Researcher: The target is a bacterial SWIM-type domain-containing protein, and our 90-residue minibinder covers a patch of its helices and loops, along with its C-terminal tail.

Target sequence: MDYGMIGKIEKAKFYAQEPERIHFDTFTVRIEGDSGQEHQVAYDNGQWDCDCSFFQTRGYCSHSMTMERVLGQMIALPAVA

Starting binder: GPSWASMSPEEKALDERGLRYVRRNLEKHERMIREGKLEEALTQLQEDLGMIRMNMPPDFRAMRAAYRKAERMYRDVKRRVDAMRAAAAG

A model of the two together, with the target as the first chain:
């Protein structure tokens, strides 16, 4: 039996319970809206972008705020300018 | 949705963050109105009212106050835009 492999599996289980170890730098996701339409939401080191018209004119939207709630401390939150 | 009083500190902080965005955007709308961009402000205020209503916990008093301000601004701008459109249609 590979005891090094077993140790890695157990560590993964412990790390998965500690989201504060995880820090997203950049990502892009698609989020499904109410009518099944998708919106692309991007995060880049504390800055959001979303392809929806609300975000384009207001600098925030329900989609970027959803991602902030889902990801919590795993991202740095942008300043409200 | 859940009430403000039942939210965790983390959830409250995120809702307060939403309030800061709402307030900042109302300041932009006030500026647009002063600059005479009434139809643009009308469209954006209508959208803002919908967004706030969908995301407002029932007992979040500060967000409710922001909503009432947006609603007053919307009614004023709509009245002025309707008058402009009626004059242009005559």
């Amino acid at each position: 039996m590979d005891y090094g492999m077993i140790g890695k599996i157990e560590k993964a289980k412990f790390y998965a319970q500690e989201p504060e170890r995880i820090h997203f730098d950049t990502f892009t996701v698609r989020i499904e809206g109410d009518s099944g339409q998708e919106h692309q939401v991007a995060y880049d080191n504390g800055q959001w972008d979303c392809d929806c018209s609300f975000f384009q004119t207001r600098g925030y939207c329900s989609h970027s705020m959803t991602m902030e709630r889902v990801l919590g401390q795993m991202i740095a939150l942008p300043a409200v300018a | 949705g859940p009430s403000w009083a039942s939210m965790s500190p983390e959830e409250k902080a995120l809702d307060e963050r939403g309030l800061r965005y709402v307030r900042r955007n109302l300041e932009k709308h006030e500026r647009m109105i002063r600059e005479g961009k009434l139809e643009e402000a009308l469209t954006q205020l209508q959208e803002d009212l919908g967004m706030i209503r969908m995301n407002m916990p029932p007992d979040f008093r500060a967000m409710r106050a922001a909503y009432r301000k947006a609603e007053r601004m919307y009614r004023d701008v709509k009245r002025r835009v309707d008058a402009m459109r009626a004059a242009a249609a005559g």

What does that surface offer?

Modeller: The target presents charges at R58, E68 and R69, aromatic rings at F54 and Y60, and a nonpolar tail from L77 to A81. Two binder helices lie across it. All structures and binding effects here are computed, not measured. Each mutant is compared with the template, meaning the best design so far.

Researcher: What about R20A with V22D? In binder helix 1, R20 rests on target V80, and V22 grazes target Y60.

Modeller: The pair is predicted to impair binding severely, and no reliable complex emerges. A charge at a nonpolar position may disturb the helix, but the effects of the two substitutions cannot be separated here.

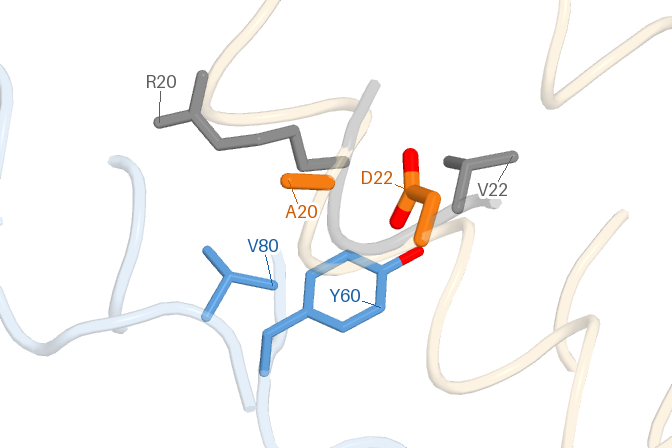
R20A and V22D overlaid on the template's pose near target Y60 and V80, with old side chains gray, new ones orange and target residues blue. Dashes in these pictures mark polar contacts in a single prediction; only those that persist from model to model count as bonds in the text.

Researcher: And N25D with Q44E? N25 in helix 1 and Q44 in helix 2 both touch target R58 and form hydrogen bonds with it involving backbone atoms.

Modeller: Predicted binding is improved, so this mutant becomes the template. D25 forms a salt bridge with R58, and also touches and hydrogen-bonds to target Y60. E44 keeps the glutamine's contacts. More negative charge around the arginine plausibly helps, though neither substitution is tested alone.

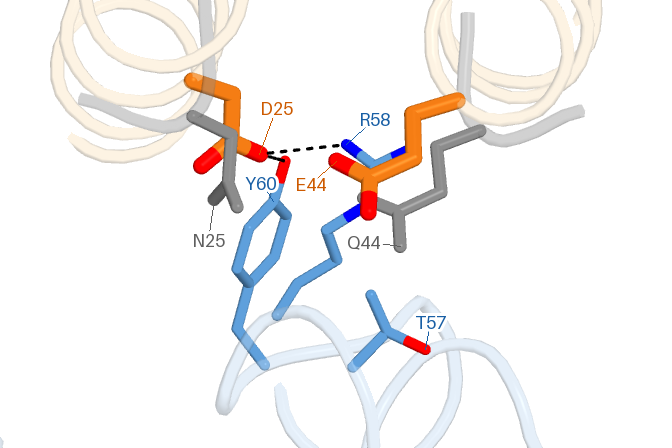
N25D and Q44E beside target T57, R58 and Y60.

Researcher: Take D15Q and R17Y, in helix 1. D15 forms a salt bridge with target R69. R17 forms one with target E68, lies against the tail's L77, P78 and V80, and hydrogen-bonds to the P78 backbone.

Modeller: Computed binding falls sharply, and the binder's placement becomes uncertain. Both new side chains are neutral, so the loss of two salt bridges is a likely cause.

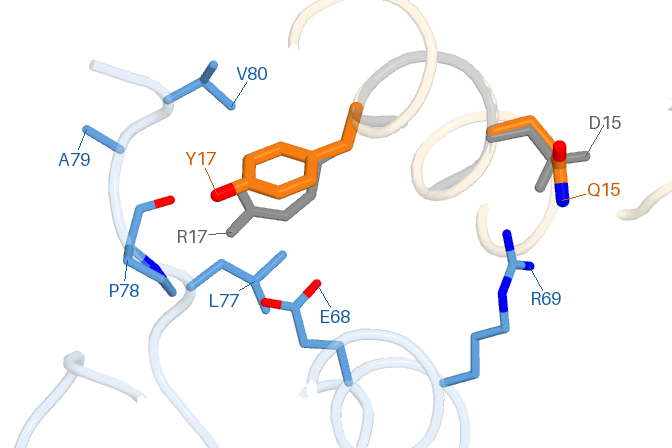
D15Q and R17Y overlaid on the template's pose near target E68, R69 and L77 to V80.

Researcher: How about R17E with M51R? R17 links target E68 and the tail, while M51 in helix 2 sits against target F54 and Y60.

Modeller: These are predicted to destabilize the complex greatly, leaving no dependable arrangement. E17 would face a like charge, and R51 would bring a charge into an aromatic patch. Either could be responsible.

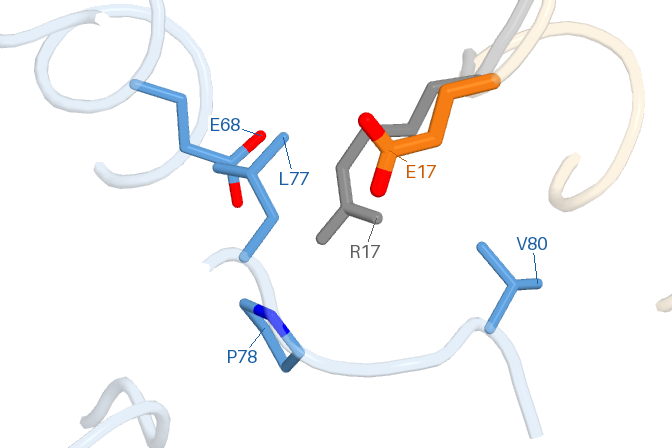
R17E overlaid on the template's pose near target E68, L77, P78 and V80.

Researcher: What do D15L and R17N do, replacing the partners of target R69 and E68?

Modeller: Predicted binding is much reduced, with no trustworthy docking. Leucine cannot pair with a charge, and asparagine is neutral and probably too short to span E68 and the tail.

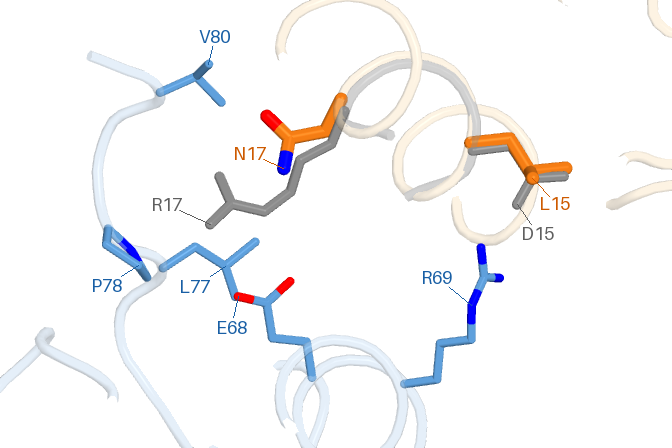
D15L and R17N overlaid on the template's pose near target E68, R69, L77, P78 and V80.

Researcher: Consider R20A with E47D. R20 touches target V80, and E47 in helix 2 touches target F54 and forms a salt bridge with R58.

Modeller: Predicted binding is essentially unchanged, and the template stays. A20 still meets V80. D47 keeps F54 but loses the bridge, and binder R17 no longer leans on target P78. Other acids around R58 may compensate. Since alanine is tolerated here, V22D looks the likelier problem in the first mutant, although that had a different template.

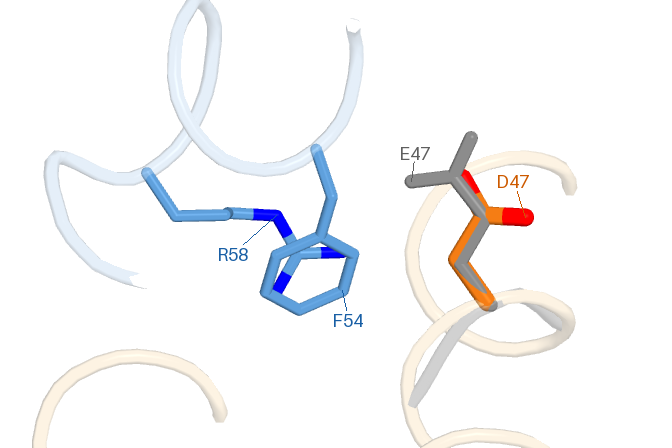
E47D beside target F54 and R58.

Researcher: And R24P with E44K? R24 in helix 1 hydrogen-bonds to the backbone of target R58 and touches A81. E44 lies against R58, bonding to it through its own backbone.

Modeller: This is expected to hurt badly, and the model cannot settle on a binding mode. Proline may kink the helix, while lysine puts a positive charge beside the target's arginine.

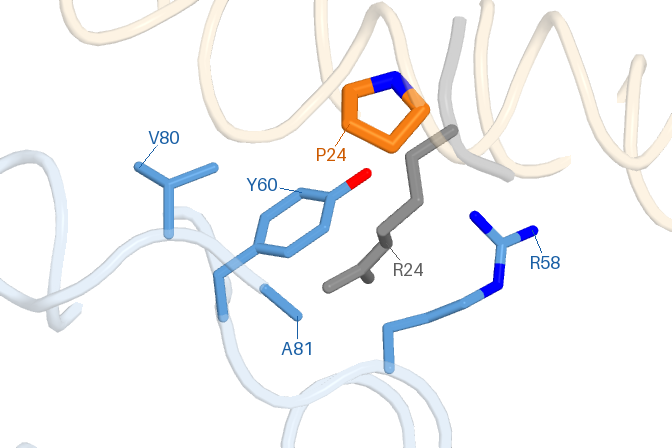
R24P near target R58, Y60, V80 and A81.

Researcher: What of D15H and M51E? D15 pairs with target R69, and M51 covers target F54 and Y60.

Modeller: Computed binding drops steeply, with no credible placement. Histidine gives up the negative charge, and glutamate is probably costly to shield from water against aromatic rings.

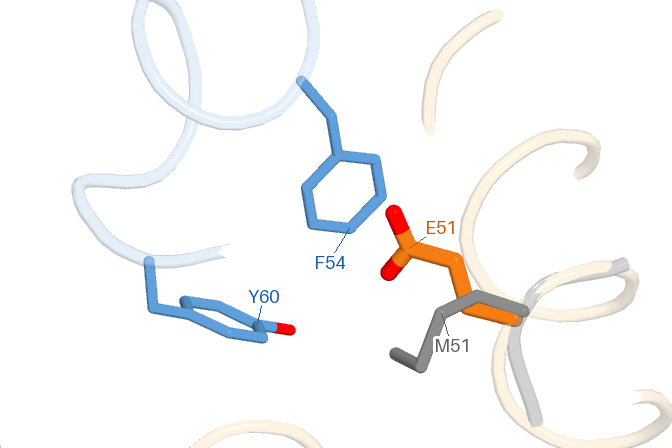
M51E overlaid on the template's pose near target F54 and Y60.

Researcher: Suppose we take R17A and E47I. R17 holds target E68 and the tail, and E47 meets target F54 and R58.

Modeller: The mutant is predicted to destabilize the complex severely, and its geometry is unreliable. Both salt bridges become impossible. D47 loses its bridge without evident cost, so I suspect R17A more, though isoleucine may bring its own problems.

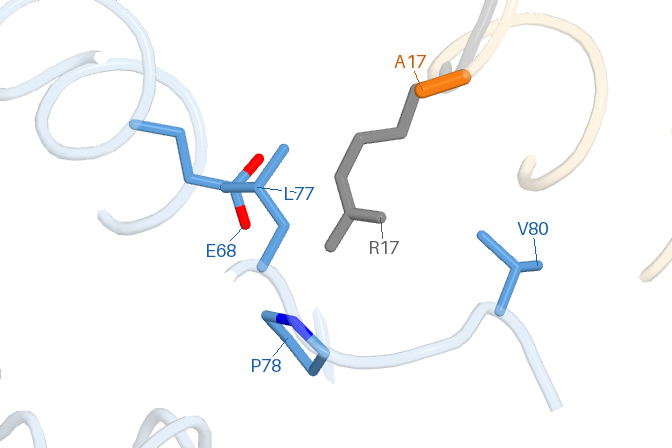
R17A overlaid on the template's pose near target E68, L77, P78 and V80.

Researcher: How do E11F and D25E fare? E11 in helix 1 only brushes target R69. D25 bridges to target R58 and touches and hydrogen-bonds to Y60.

Modeller: Computed binding goes down. F11 remains marginal to the interface. E25 touches R58 but loses the salt bridge and both Y60 interactions. The extra methylene may misplace the carboxylate, suggesting that length matters as well as charge.

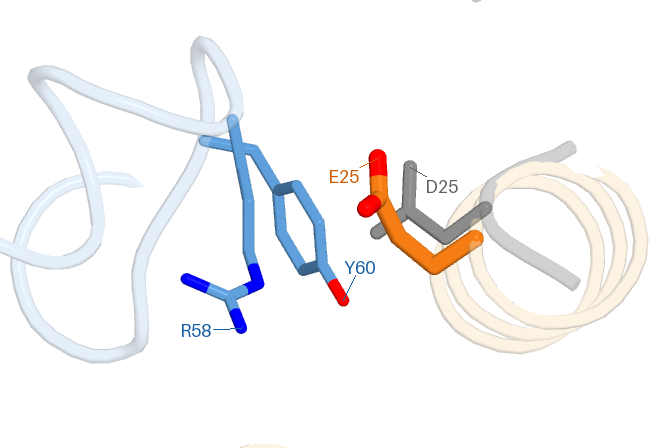
D25E beside target R58 and Y60.

Researcher: And R20M with H29I? R20 lies on target V80, while H29 in helix 1 just reaches target R58.

Modeller: The pair is predicted to impair binding. M20 keeps V80, and I29 makes no consistent contact. Binder D25 gains a contact with R58, while R17 stops leaning on target P78. That last change also accompanies R20A with E47D at no cost, so the contacts do not explain this decline.

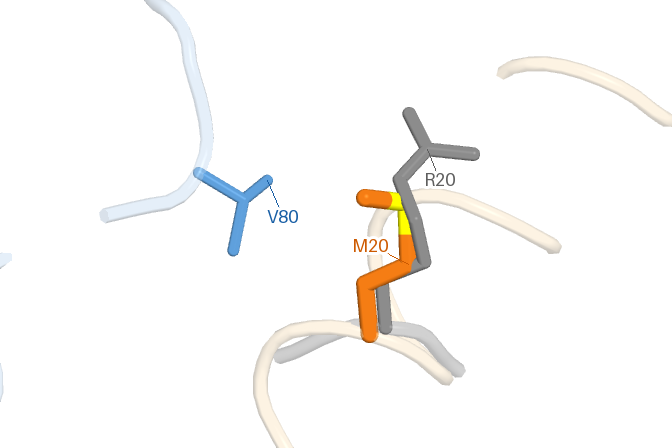
R20M beside target V80.

Researcher: What happens with R17P and E47S? The arginine meets target E68 and the tail, and the glutamate meets target F54 and R58.

Modeller: Predicted binding is greatly reduced, with no convincing complex. Neither replacement can form a salt bridge, and proline may also distort helix 1.

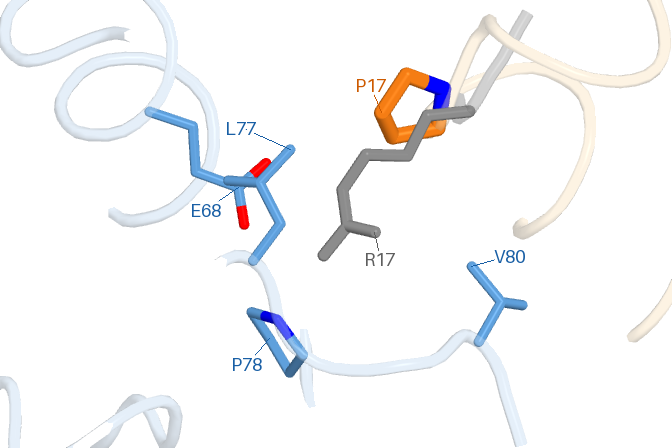
R17P overlaid on the template's pose near target E68, L77, P78 and V80.

Researcher: Consider G18F and E44S. G18 in helix 1 hardly reaches target M65. E44 lies against target R58 and bonds to it through its own backbone.

Modeller: These are predicted to stabilize the complex greatly, and the mutant becomes the template. F18 nestles against target Y60 and M65. S44 keeps the backbone bond but no longer lies against R58. Binder M51 now touches target C61, and binder N55 touches M65 and hydrogen-bonds to target S62, while D25 loses its hydrogen bond to Y60. The ring probably fills a hydrophobic gap left by glycine, though serine's share is unknown.

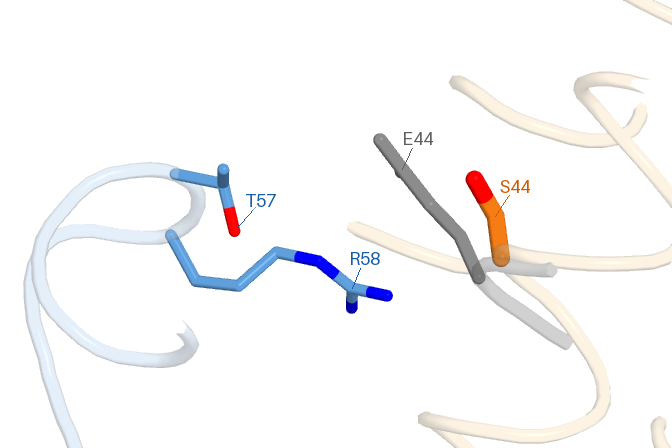
E44S beside target T57 and R58.

Researcher: What about D15E with V22G? D15 pairs with target R69, and V22 skims target Y60.

Modeller: Computed binding goes down a long way. Neither new residue holds a lasting target contact. The binder also loses the contacts of F18 with Y60, R24 with A81 and N55 with S62, though D25 regains its Y60 hydrogen bond. Glutamate may fit R69 poorly despite its charge, or glycine may loosen the helix.

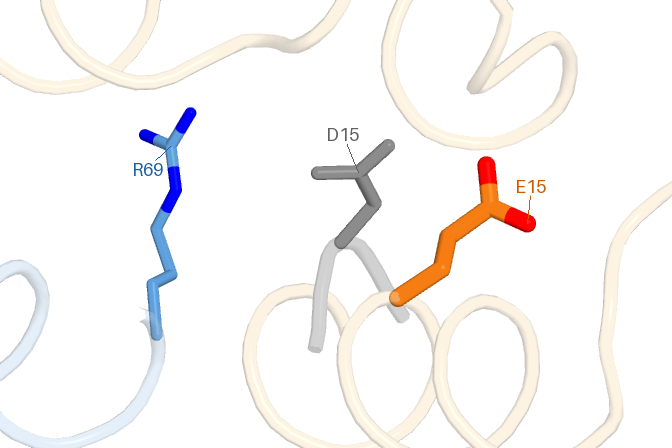
D15E near target R69.

Researcher: And D15L with D25S, replacing the aspartates that bridge to target R69 and R58?

Modeller: That is expected to hurt severely, and no position for the binder is well supported. Both target arginines lose an acidic partner, which probably weakens two separate parts of the interface.

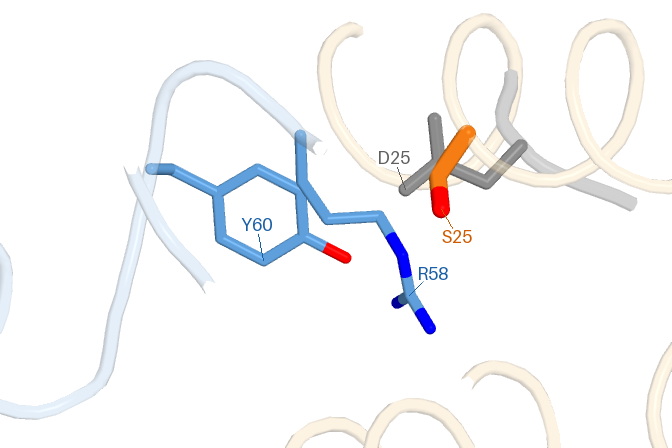
D25S near target R58 and Y60.

Researcher: How about R24Y and D25Q? R24 bonds to the backbone of target R58 and touches A81, while D25 pairs with R58's charge.

Modeller: Predicted binding is reduced by a large margin. Y24 finds no persistent contact. Q25 touches target R58 and Y60 and bonds to the R58 backbone, but the salt bridge is gone. These neutral contacts apparently cannot replace what the two charged residues supply.

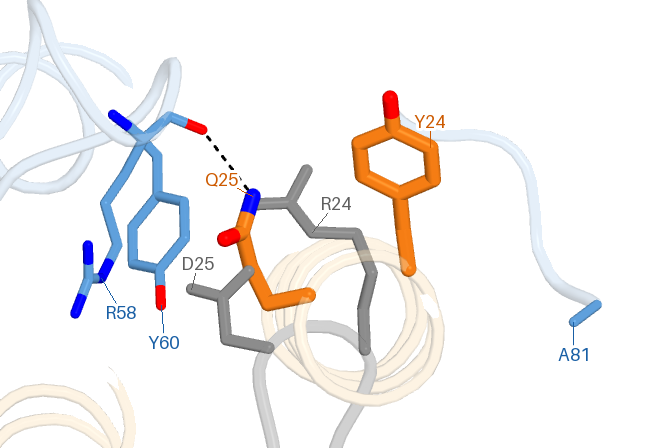
R24Y and D25Q near target R58, Y60 and A81.

Researcher: What do R20F and Y21L do? In helix 1, R20 touches target V80, and Y21 touches both Y60 and V80.

Modeller: They are predicted to destabilize the complex. F20 keeps V80, but L21 reaches only Y60, and binder R24 loses target A81. Leucine may be too small to span the loop and the tail, though F20 could contribute.

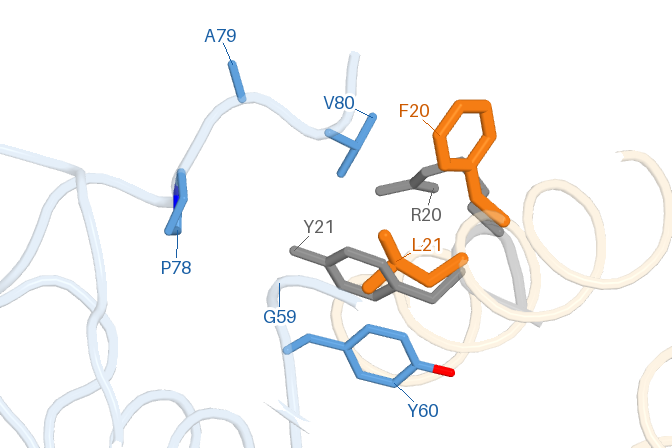
R20F and Y21L near target G59, Y60, P78, A79 and V80.

Researcher: Which design comes out best overall?

Modeller: The one carrying G18F, N25D and Q44S, with position 44 reached by way of glutamate. Its predicted binding is far better than the starting binder's, and its interface is modelled with confidence.

Final binder: GPSWASMSPEEKALDERFLRYVRRDLEKHERMIREGKLEEALTSLQEDLGMIRMNMPPDFRAMRAAYRKAERMYRDVKRRVDAMRAAAAG

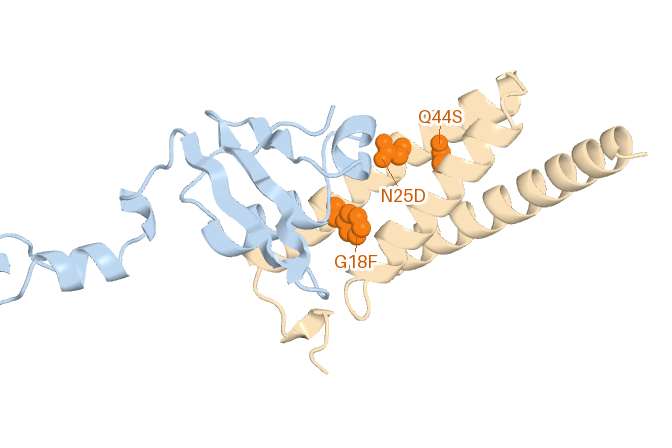
The whole final complex, with the target pale blue, the binder pale orange and side chains that differ from the start as orange spheres.

Researcher: So what does this target want from a binder?

Modeller: The predictions favor a hydrophobic center flanked by matched charges. In the center, binder F18, Y21 and M51 supply large aromatic or nonpolar side chains around target Y60, reaching M65, V80 and F54 respectively, with N55 bonding to target S62. On one flank, binder D15 pairs with target R69, and R17 spans E68 and the tail. On the other, target R58 takes acids at binder positions 25, 47 and 48, plus a hydrogen bond to its backbone from R24. Aspartate is the preferred acid at 15 and 25, whereas 47 tolerates either. Small side chains suffice at 20 and 44.

The predictions argue against replacing D15, R17, R24 or D25, shrinking Y21, or putting a charge at 51 or a lysine beside target R58. They also disfavor proline within helix 1, and aspartate or glycine in place of V22. Because the substitutions come in pairs, each single-position preference remains an inference.